# Shaping a minibinder against phosphopantetheine adenylyltransferase

The target is phosphopantetheine adenylyltransferase from Bacteroidota: MLPSAVFPGSFDPITIGHHDIIIRGLNLFETIIIALGSNADKKSFFNIDARFRMISQLYEKQPRIRVEIYDGLTVDFCRSKGVRFLLRGLRTSADFEFERVIAHANRKLYPDIETVFLLTAPEHSFISSSLLKEILSYGGDVSSFLPPDLNLAAFIPHH

The starting binder has 65 residues: MTKLEKQAIKKSKKIFKELKLGKVDIKKIEGIDQGDWVEFPLTNEAKGTEFIITIDVDKNFKEEE

The binder's third strand pairs with the backbone of target Phe117 and sets side chains against target Leu28, Phe96 and Val116. Its first helix covers target Pro3, Phe29 and Phe85, while its acidic residues meet target Arg84, Arg100, Arg107 and Lys108.

Every structure and outcome here is predicted by a model; nothing has been measured. Each candidate carries substitutions in the binder and is compared with its parent, the best design so far.

## Candidate 1

What happens when the binder's strands receive p.Glu39Asp, p.Glu50Asp and p.Ile52Lys?

Result: The candidate ranks far worse, with no reliable pose. In the parent, Glu39 forms a salt bridge with target Arg100, Ile52 lies against target Phe96 and Phe117, and Glu50 hardly participates. Shortening the bridging acid or putting charge beside aromatic rings could each be costly.

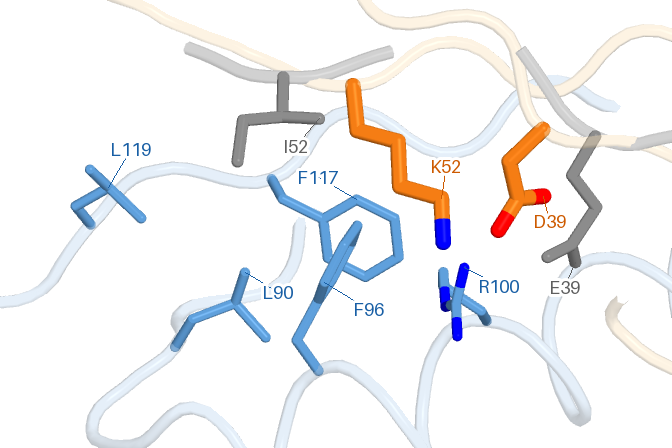
Substitutions p.Ile52Lys and p.Glu39Asp are overlaid on the parent's pose near target Phe96, Arg100 and Phe117, with old side chains gray, new ones orange and target residues blue. Each close-up shows one of several predicted models, with close polar atoms joined by dashes; the discussion ignores those that don't recur across predictions.

## Candidate 2

How does p.Ile15Tyr in the first helix fare with p.Phe51Ile in the third strand?

Result: It ranks worse and cannot be placed confidently. The parent's Ile15 touches target Phe85 and Glu114, and its Phe51 touches target Leu28 and Val116. Enlarging one side chain while shrinking the other may spoil the fit.

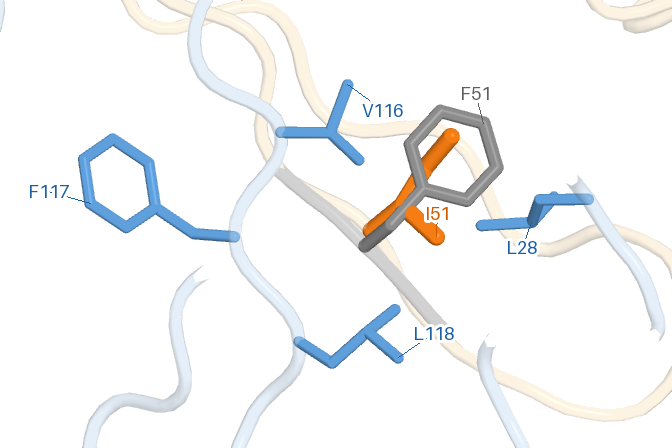
Substitution p.Phe51Ile is shown beside target Leu28 and Val116.

## Candidate 3

What follows from p.Glu18Ile, p.Lys47Tyr and p.Ile52Ser, spread over helix, loop and strand?

Result: This combination ranks far worse, and its pose is uncertain. Isoleucine cannot reproduce the salt bridge from binder Glu18 to target Arg84. The parent's Lys47 also contacts target Asn27, and serine offers less nonpolar surface than isoleucine, so the cause remains open.

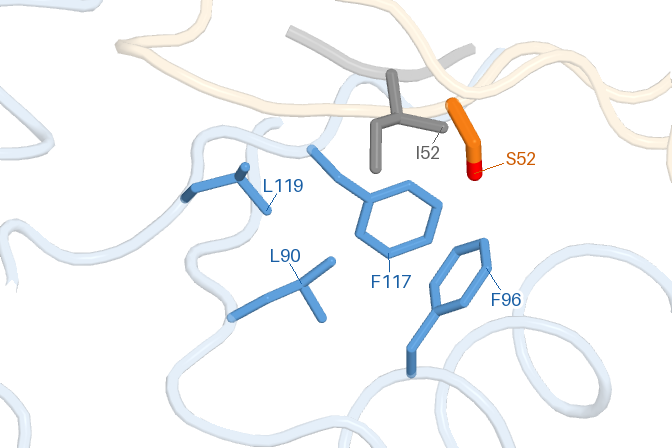
Substitution p.Ile52Ser is overlaid on the parent's pose near target Phe96 and Phe117.

## Candidate 4

Where do the strand substitutions p.Trp37Tyr and p.Thr49Leu leave the design?

Result: It ranks worse, without a dependable placement. The parent's Trp37 rests on target His104, while its Thr49 hydrogen-bonds to target Asn27 and touches target Leu118. Losing threonine's hydroxyl is one possible cost.

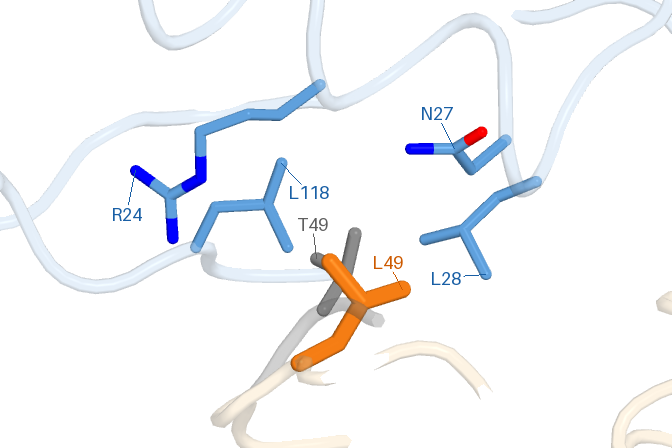
Substitution p.Thr49Leu appears with target Asn27, Leu28 and Leu118.

## Candidate 5

What if the first helix takes p.Leu19Arg and a loop takes p.Lys47Leu?

Result: The pair ranks far worse, and no clear pose emerges. Binder Leu19 normally sits among target Pro3, Phe29 and Phe85, a nonpolar patch probably ill suited to arginine's charge. Replacing binder Lys47 beside target Asn27 may contribute.

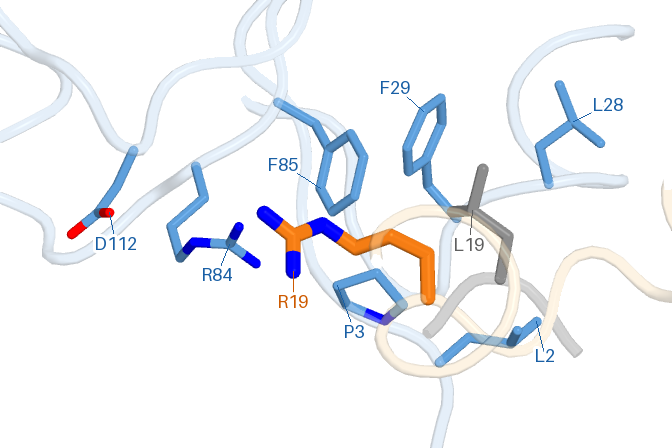
Substitution p.Leu19Arg is laid onto the parent's pose among target Pro3, Phe29 and Phe85.

## Candidate 6

How much difference do p.Lys20Val in a loop and p.Asp56Glu in the third strand make?

Result: The candidate ranks far worse, its position unresolved. The parent's Lys20 touches target Met1 and Leu2; its Asp56 hydrogen-bonds to target His104 and forms a salt bridge with target Arg107. Glutamate preserves the charge, but its extra length may misalign those interactions.

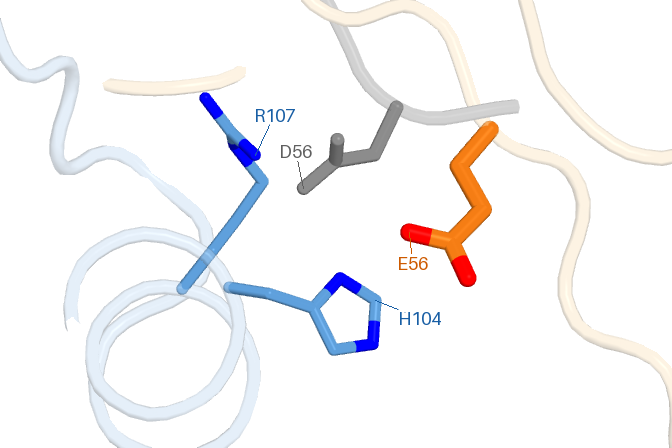
Substitution p.Asp56Glu is superimposed on the parent's pose beside target His104 and Arg107.

## Candidate 7

What comes of pairing p.Ile52Ser with the loop substitution p.Gln34Arg?

Result: It ranks about the same, and the parent stays. Binder Ser52 gives up packing against target Phe96 and Phe117 but keeps the backbone hydrogen bond to the latter. Binder Arg34 brings like charge near target Arg100, and binder Asp56 stops packing against target Arg107. Serine's tolerance here suggests that it does not explain candidate 3 alone.

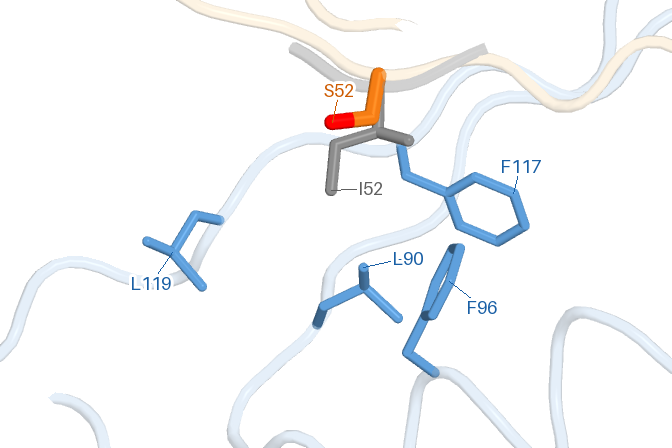
Substitution p.Ile52Ser is shown near target Phe96 and Phe117.

## Candidate 8

How does the loop substitution p.Lys20Ile combine with p.Phe51Ile and p.Asp56Met in the third strand?

Result: Together they rank far worse, leaving no trustworthy pose. Methionine cannot supply the salt bridge from binder Asp56 to target Arg107. The other substitutions alter side chains touching target Met1, Leu2, Leu28 and Val116, so blame cannot be apportioned.

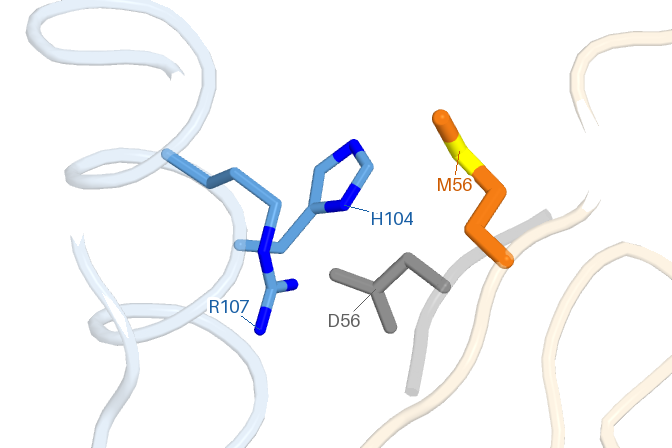
Substitution p.Asp56Met is overlaid on the parent's pose near target His104 and Arg107.

## Candidate 9

What do p.Leu19Ile, p.Phe51Trp and p.Ile52Thr do, with no change in charge?

Result: The design ranks far worse and has no convincing placement. Branching nearer the backbone at binder position 19 may disturb packing with target Phe29 and Phe85, and tryptophan may crowd target Leu28 and Val116. Threonine also offers target Phe96 less nonpolar surface.

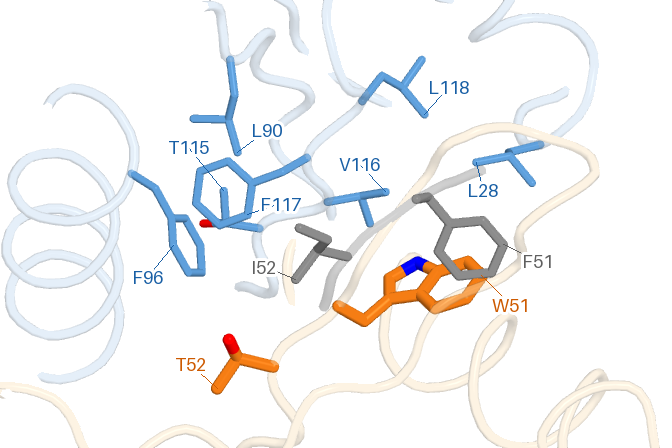
Substitutions p.Ile52Thr and p.Phe51Trp are laid onto the parent's pose near target Leu28, Phe96, Val116 and Phe117.

## Candidate 10

What about p.Leu19Ala and p.Lys20Arg at the helix end, together with p.Ile52Gly?

Result: This candidate ranks far worse, with its pose in doubt. Alanine probably underfills the patch at target Pro3, Phe29 and Phe85, while flexible glycine may loosen the strand paired with target Phe117. Arginine's effect near target Met1 and Leu2 is unknown.

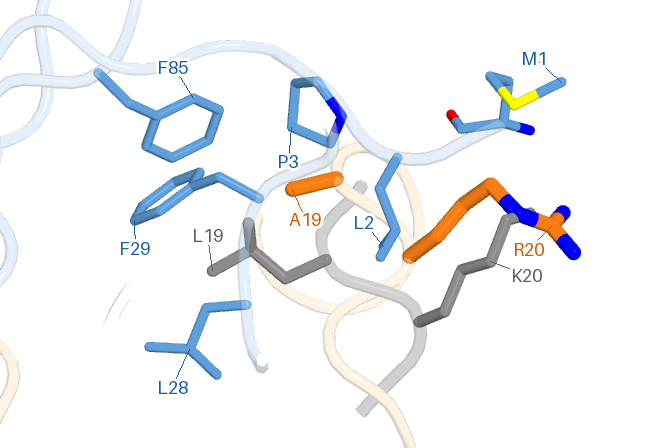
Substitutions p.Leu19Ala and p.Lys20Arg are superimposed on the parent's pose near target Met1, Leu2, Pro3, Phe29 and Phe85.

## Candidate 11

How does the binder respond to p.Lys13Glu in the first helix, p.Asp25Glu in the first strand and p.Phe51Met in the third?

Result: It ranks far better and becomes the parent. Binder Met51 touches target Leu28 and Val116 as phenylalanine does, while binder positions 13 and 25 have no steady target contact before or after. Binder Ile32 gains packing with target Arg100, and binder Ile52 with target Leu119. Binder Lys47 loses packing with target Asn27, and binder Thr49 loses its contacts with target Asn27 and Leu118. These mixed shifts do not explain so large a gain.

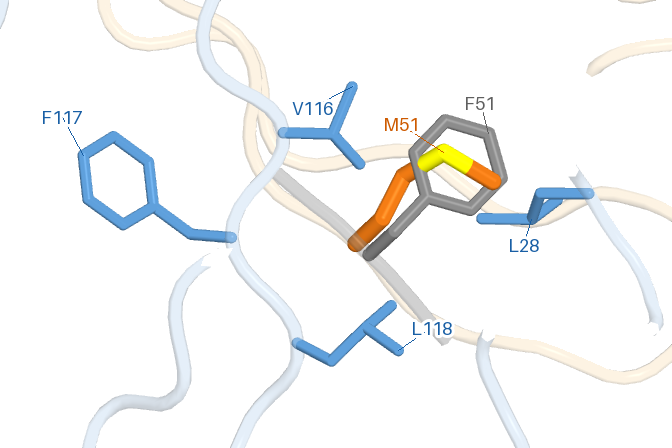
Substitution p.Phe51Met appears beside target Leu28 and Val116.

## Candidate 12

What happens when this parent takes p.Leu21Phe in a loop, plus p.Glu39Ala and p.Ile52Met?

Result: The candidate ranks far worse. Binder Phe21 now rests on target Leu28, and binder Met52 exchanges target Leu119 for Leu90. However, the salt bridge to target Arg100 disappears, binder Trp37 leaves target His104, and binder Pro41 leaves target Phe96. These losses plausibly outweigh the added packing.

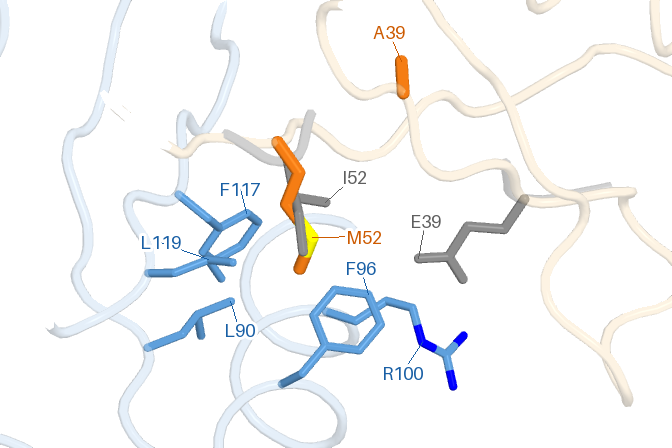
Substitutions p.Ile52Met and p.Glu39Ala are shown with target Leu90, Phe96, Arg100 and Phe117.

## Candidate 13

Where does p.Pro41Ala in the second strand lead, alongside the reversion p.Met51Phe?

Result: The pair ranks better, and both are carried forward. Binder position 41 still touches target Phe96, and binder position 51 target Leu28 and Val116. Binder Leu21 and Thr49 gain packing with target Leu28, and the hydrogen bond to target Asn27 returns. Alanine may suit a strand better than proline, which lacks a backbone NH, but neither substitution is tested alone.

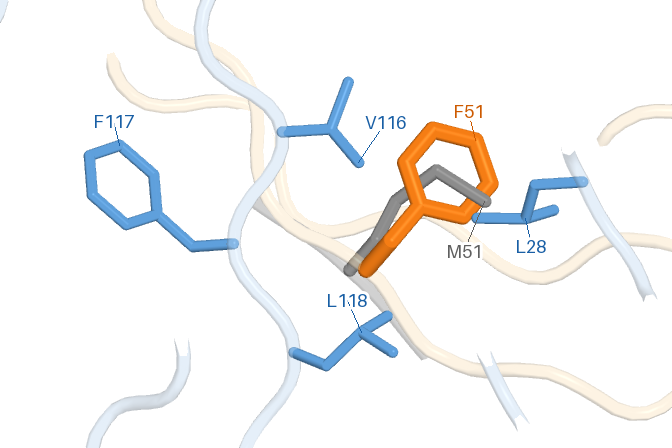
Substitution p.Met51Phe is shown next to target Leu28 and Val116.

## Candidate 14

What is the effect of p.Glu39Asn and p.Ala46Gly in the second strand, with p.Phe51Met?

Result: This design ranks far worse. Binder Asn39 hydrogen-bonds to target Arg100 but cannot form a salt bridge, suggesting that charge matters here. Binder Met51 keeps phenylalanine's partners, whereas binder Gly46 loses a glancing contact with target Leu28, and binder Thr49 loses its packing there.

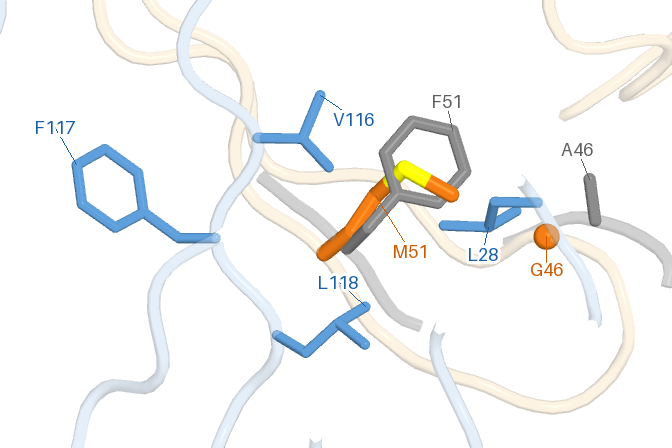
Substitutions p.Phe51Met and p.Ala46Gly appear with target Leu28 and Val116.

## Candidate 15

And if p.Phe51Met comes with p.Trp37Tyr and p.Thr49Ile instead?

Result: The combination ranks far worse and yields no reliable pose. The replaced residues contact target Asn27, Leu28, His104 and Val116. Isoleucine keeps threonine's branching but lacks its hydroxyl, so the hydrogen bond to target Asn27 is a possible casualty.

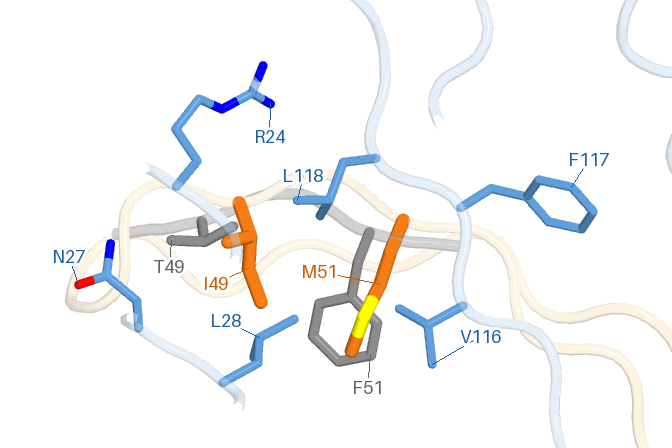
Substitutions p.Phe51Met and p.Thr49Ile are drawn near target Asn27, Leu28 and Val116.

## Candidate 16

How do the strands take p.Glu45Leu, p.Thr49Ile and p.Ile53Val?

Result: The candidate ranks far worse, with uncertain placement. The parent's Glu45 has no steady target contact, while its Ile53 rests on target Val116. Trimming that side chain may hurt, as may losing the hydroxyl of binder Thr49 again.

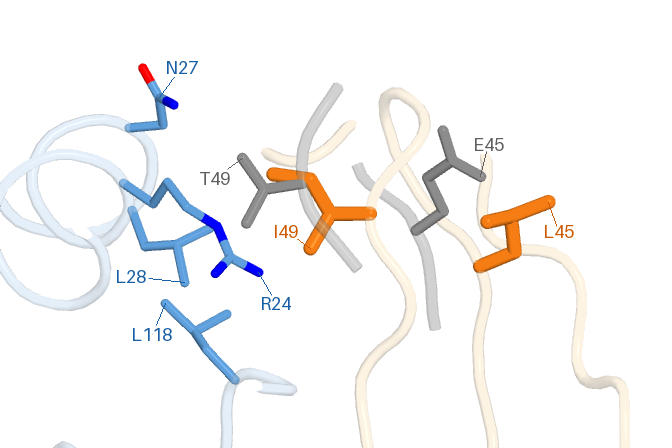
Substitutions p.Thr49Ile and p.Glu45Leu are shown with target Arg24, Asn27 and Leu28.

## Candidate 17

What happens when p.Glu18Asp and p.Glu39Asp shorten acids in the helix and second strand?

Result: The pair ranks far worse and cannot be positioned with confidence. The parent's glutamates form salt bridges with target Arg84 and Arg100, respectively. Charge is unchanged, so reach or local backbone preference probably matters at one or both positions.

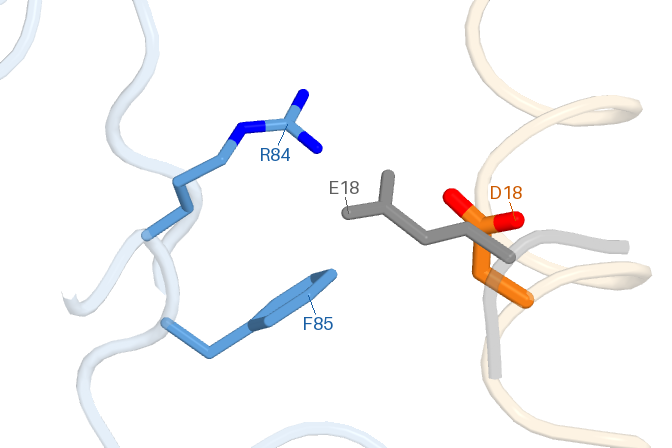
Substitution p.Glu18Asp appears beside target Arg84 and Phe85.

## Candidate 18

What follows when p.Asp36Ser in a loop accompanies the neighboring p.Trp37Tyr?

Result: It ranks about level with the parent, which is retained. Binder position 36 has no steady target contact either way. Binder Tyr37 preserves packing against target His104 and adds a hydrogen bond to it. This tolerance points toward the other substitutions in candidates 4 and 15, both of which replace binder Thr49.

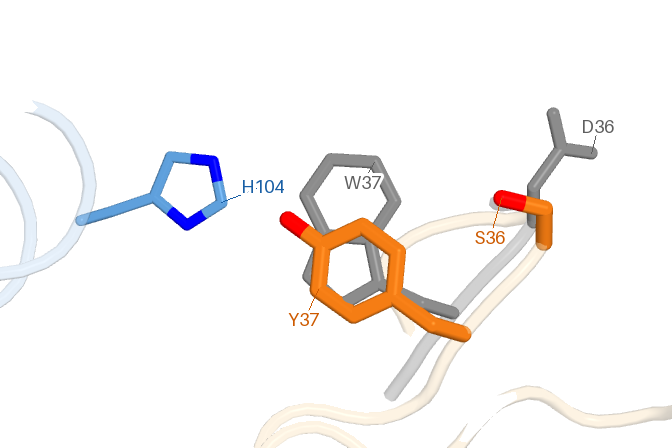
Substitutions p.Trp37Tyr and p.Asp36Ser are drawn with target His104.

## What does this target want from a binder?

The best design is candidate 13, which ranks far better than the start and has a confidently predicted interface. It carries p.Lys13Glu, p.Asp25Glu and p.Pro41Ala: MTKLEKQAIKKSEKIFKELKLGKVEIKKIEGIDQGDWVEFALTNEAKGTEFIITIDVDKNFKEEE

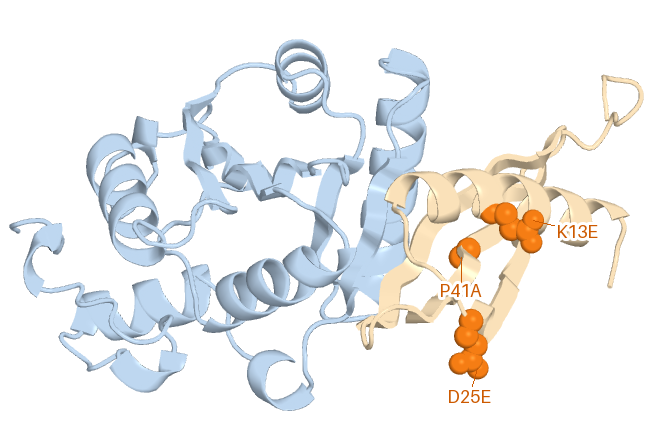
The whole final complex shows the target in pale blue and the binder in pale orange, with side chains that differ from the start as orange spheres.

The predictions favor a binder strand paired with target Phe117 and flanked by fitted hydrophobic side chains. Binder Phe51 and Ile53 cover target Val116, binder Leu21 and Phe51 meet target Leu28, and binder Ile15 and Leu19 cover target Phe85. Binder Ala41 lies against target Phe96. In some combinations, the binder accepts methionine at 51, serine at 52 or tyrosine at 37.

Around this core, they favor binder Glu18 for target Arg84, binder Glu39 for target Arg100, binder Asp56 for target His104 and Arg107, and binder Thr49 for target Asn27. Although substitutions are only tested in groups, the predictions argue against neutralizing or resizing those acids, making position 49 purely hydrophobic, or giving position 19 a charged, small or differently branched side chain.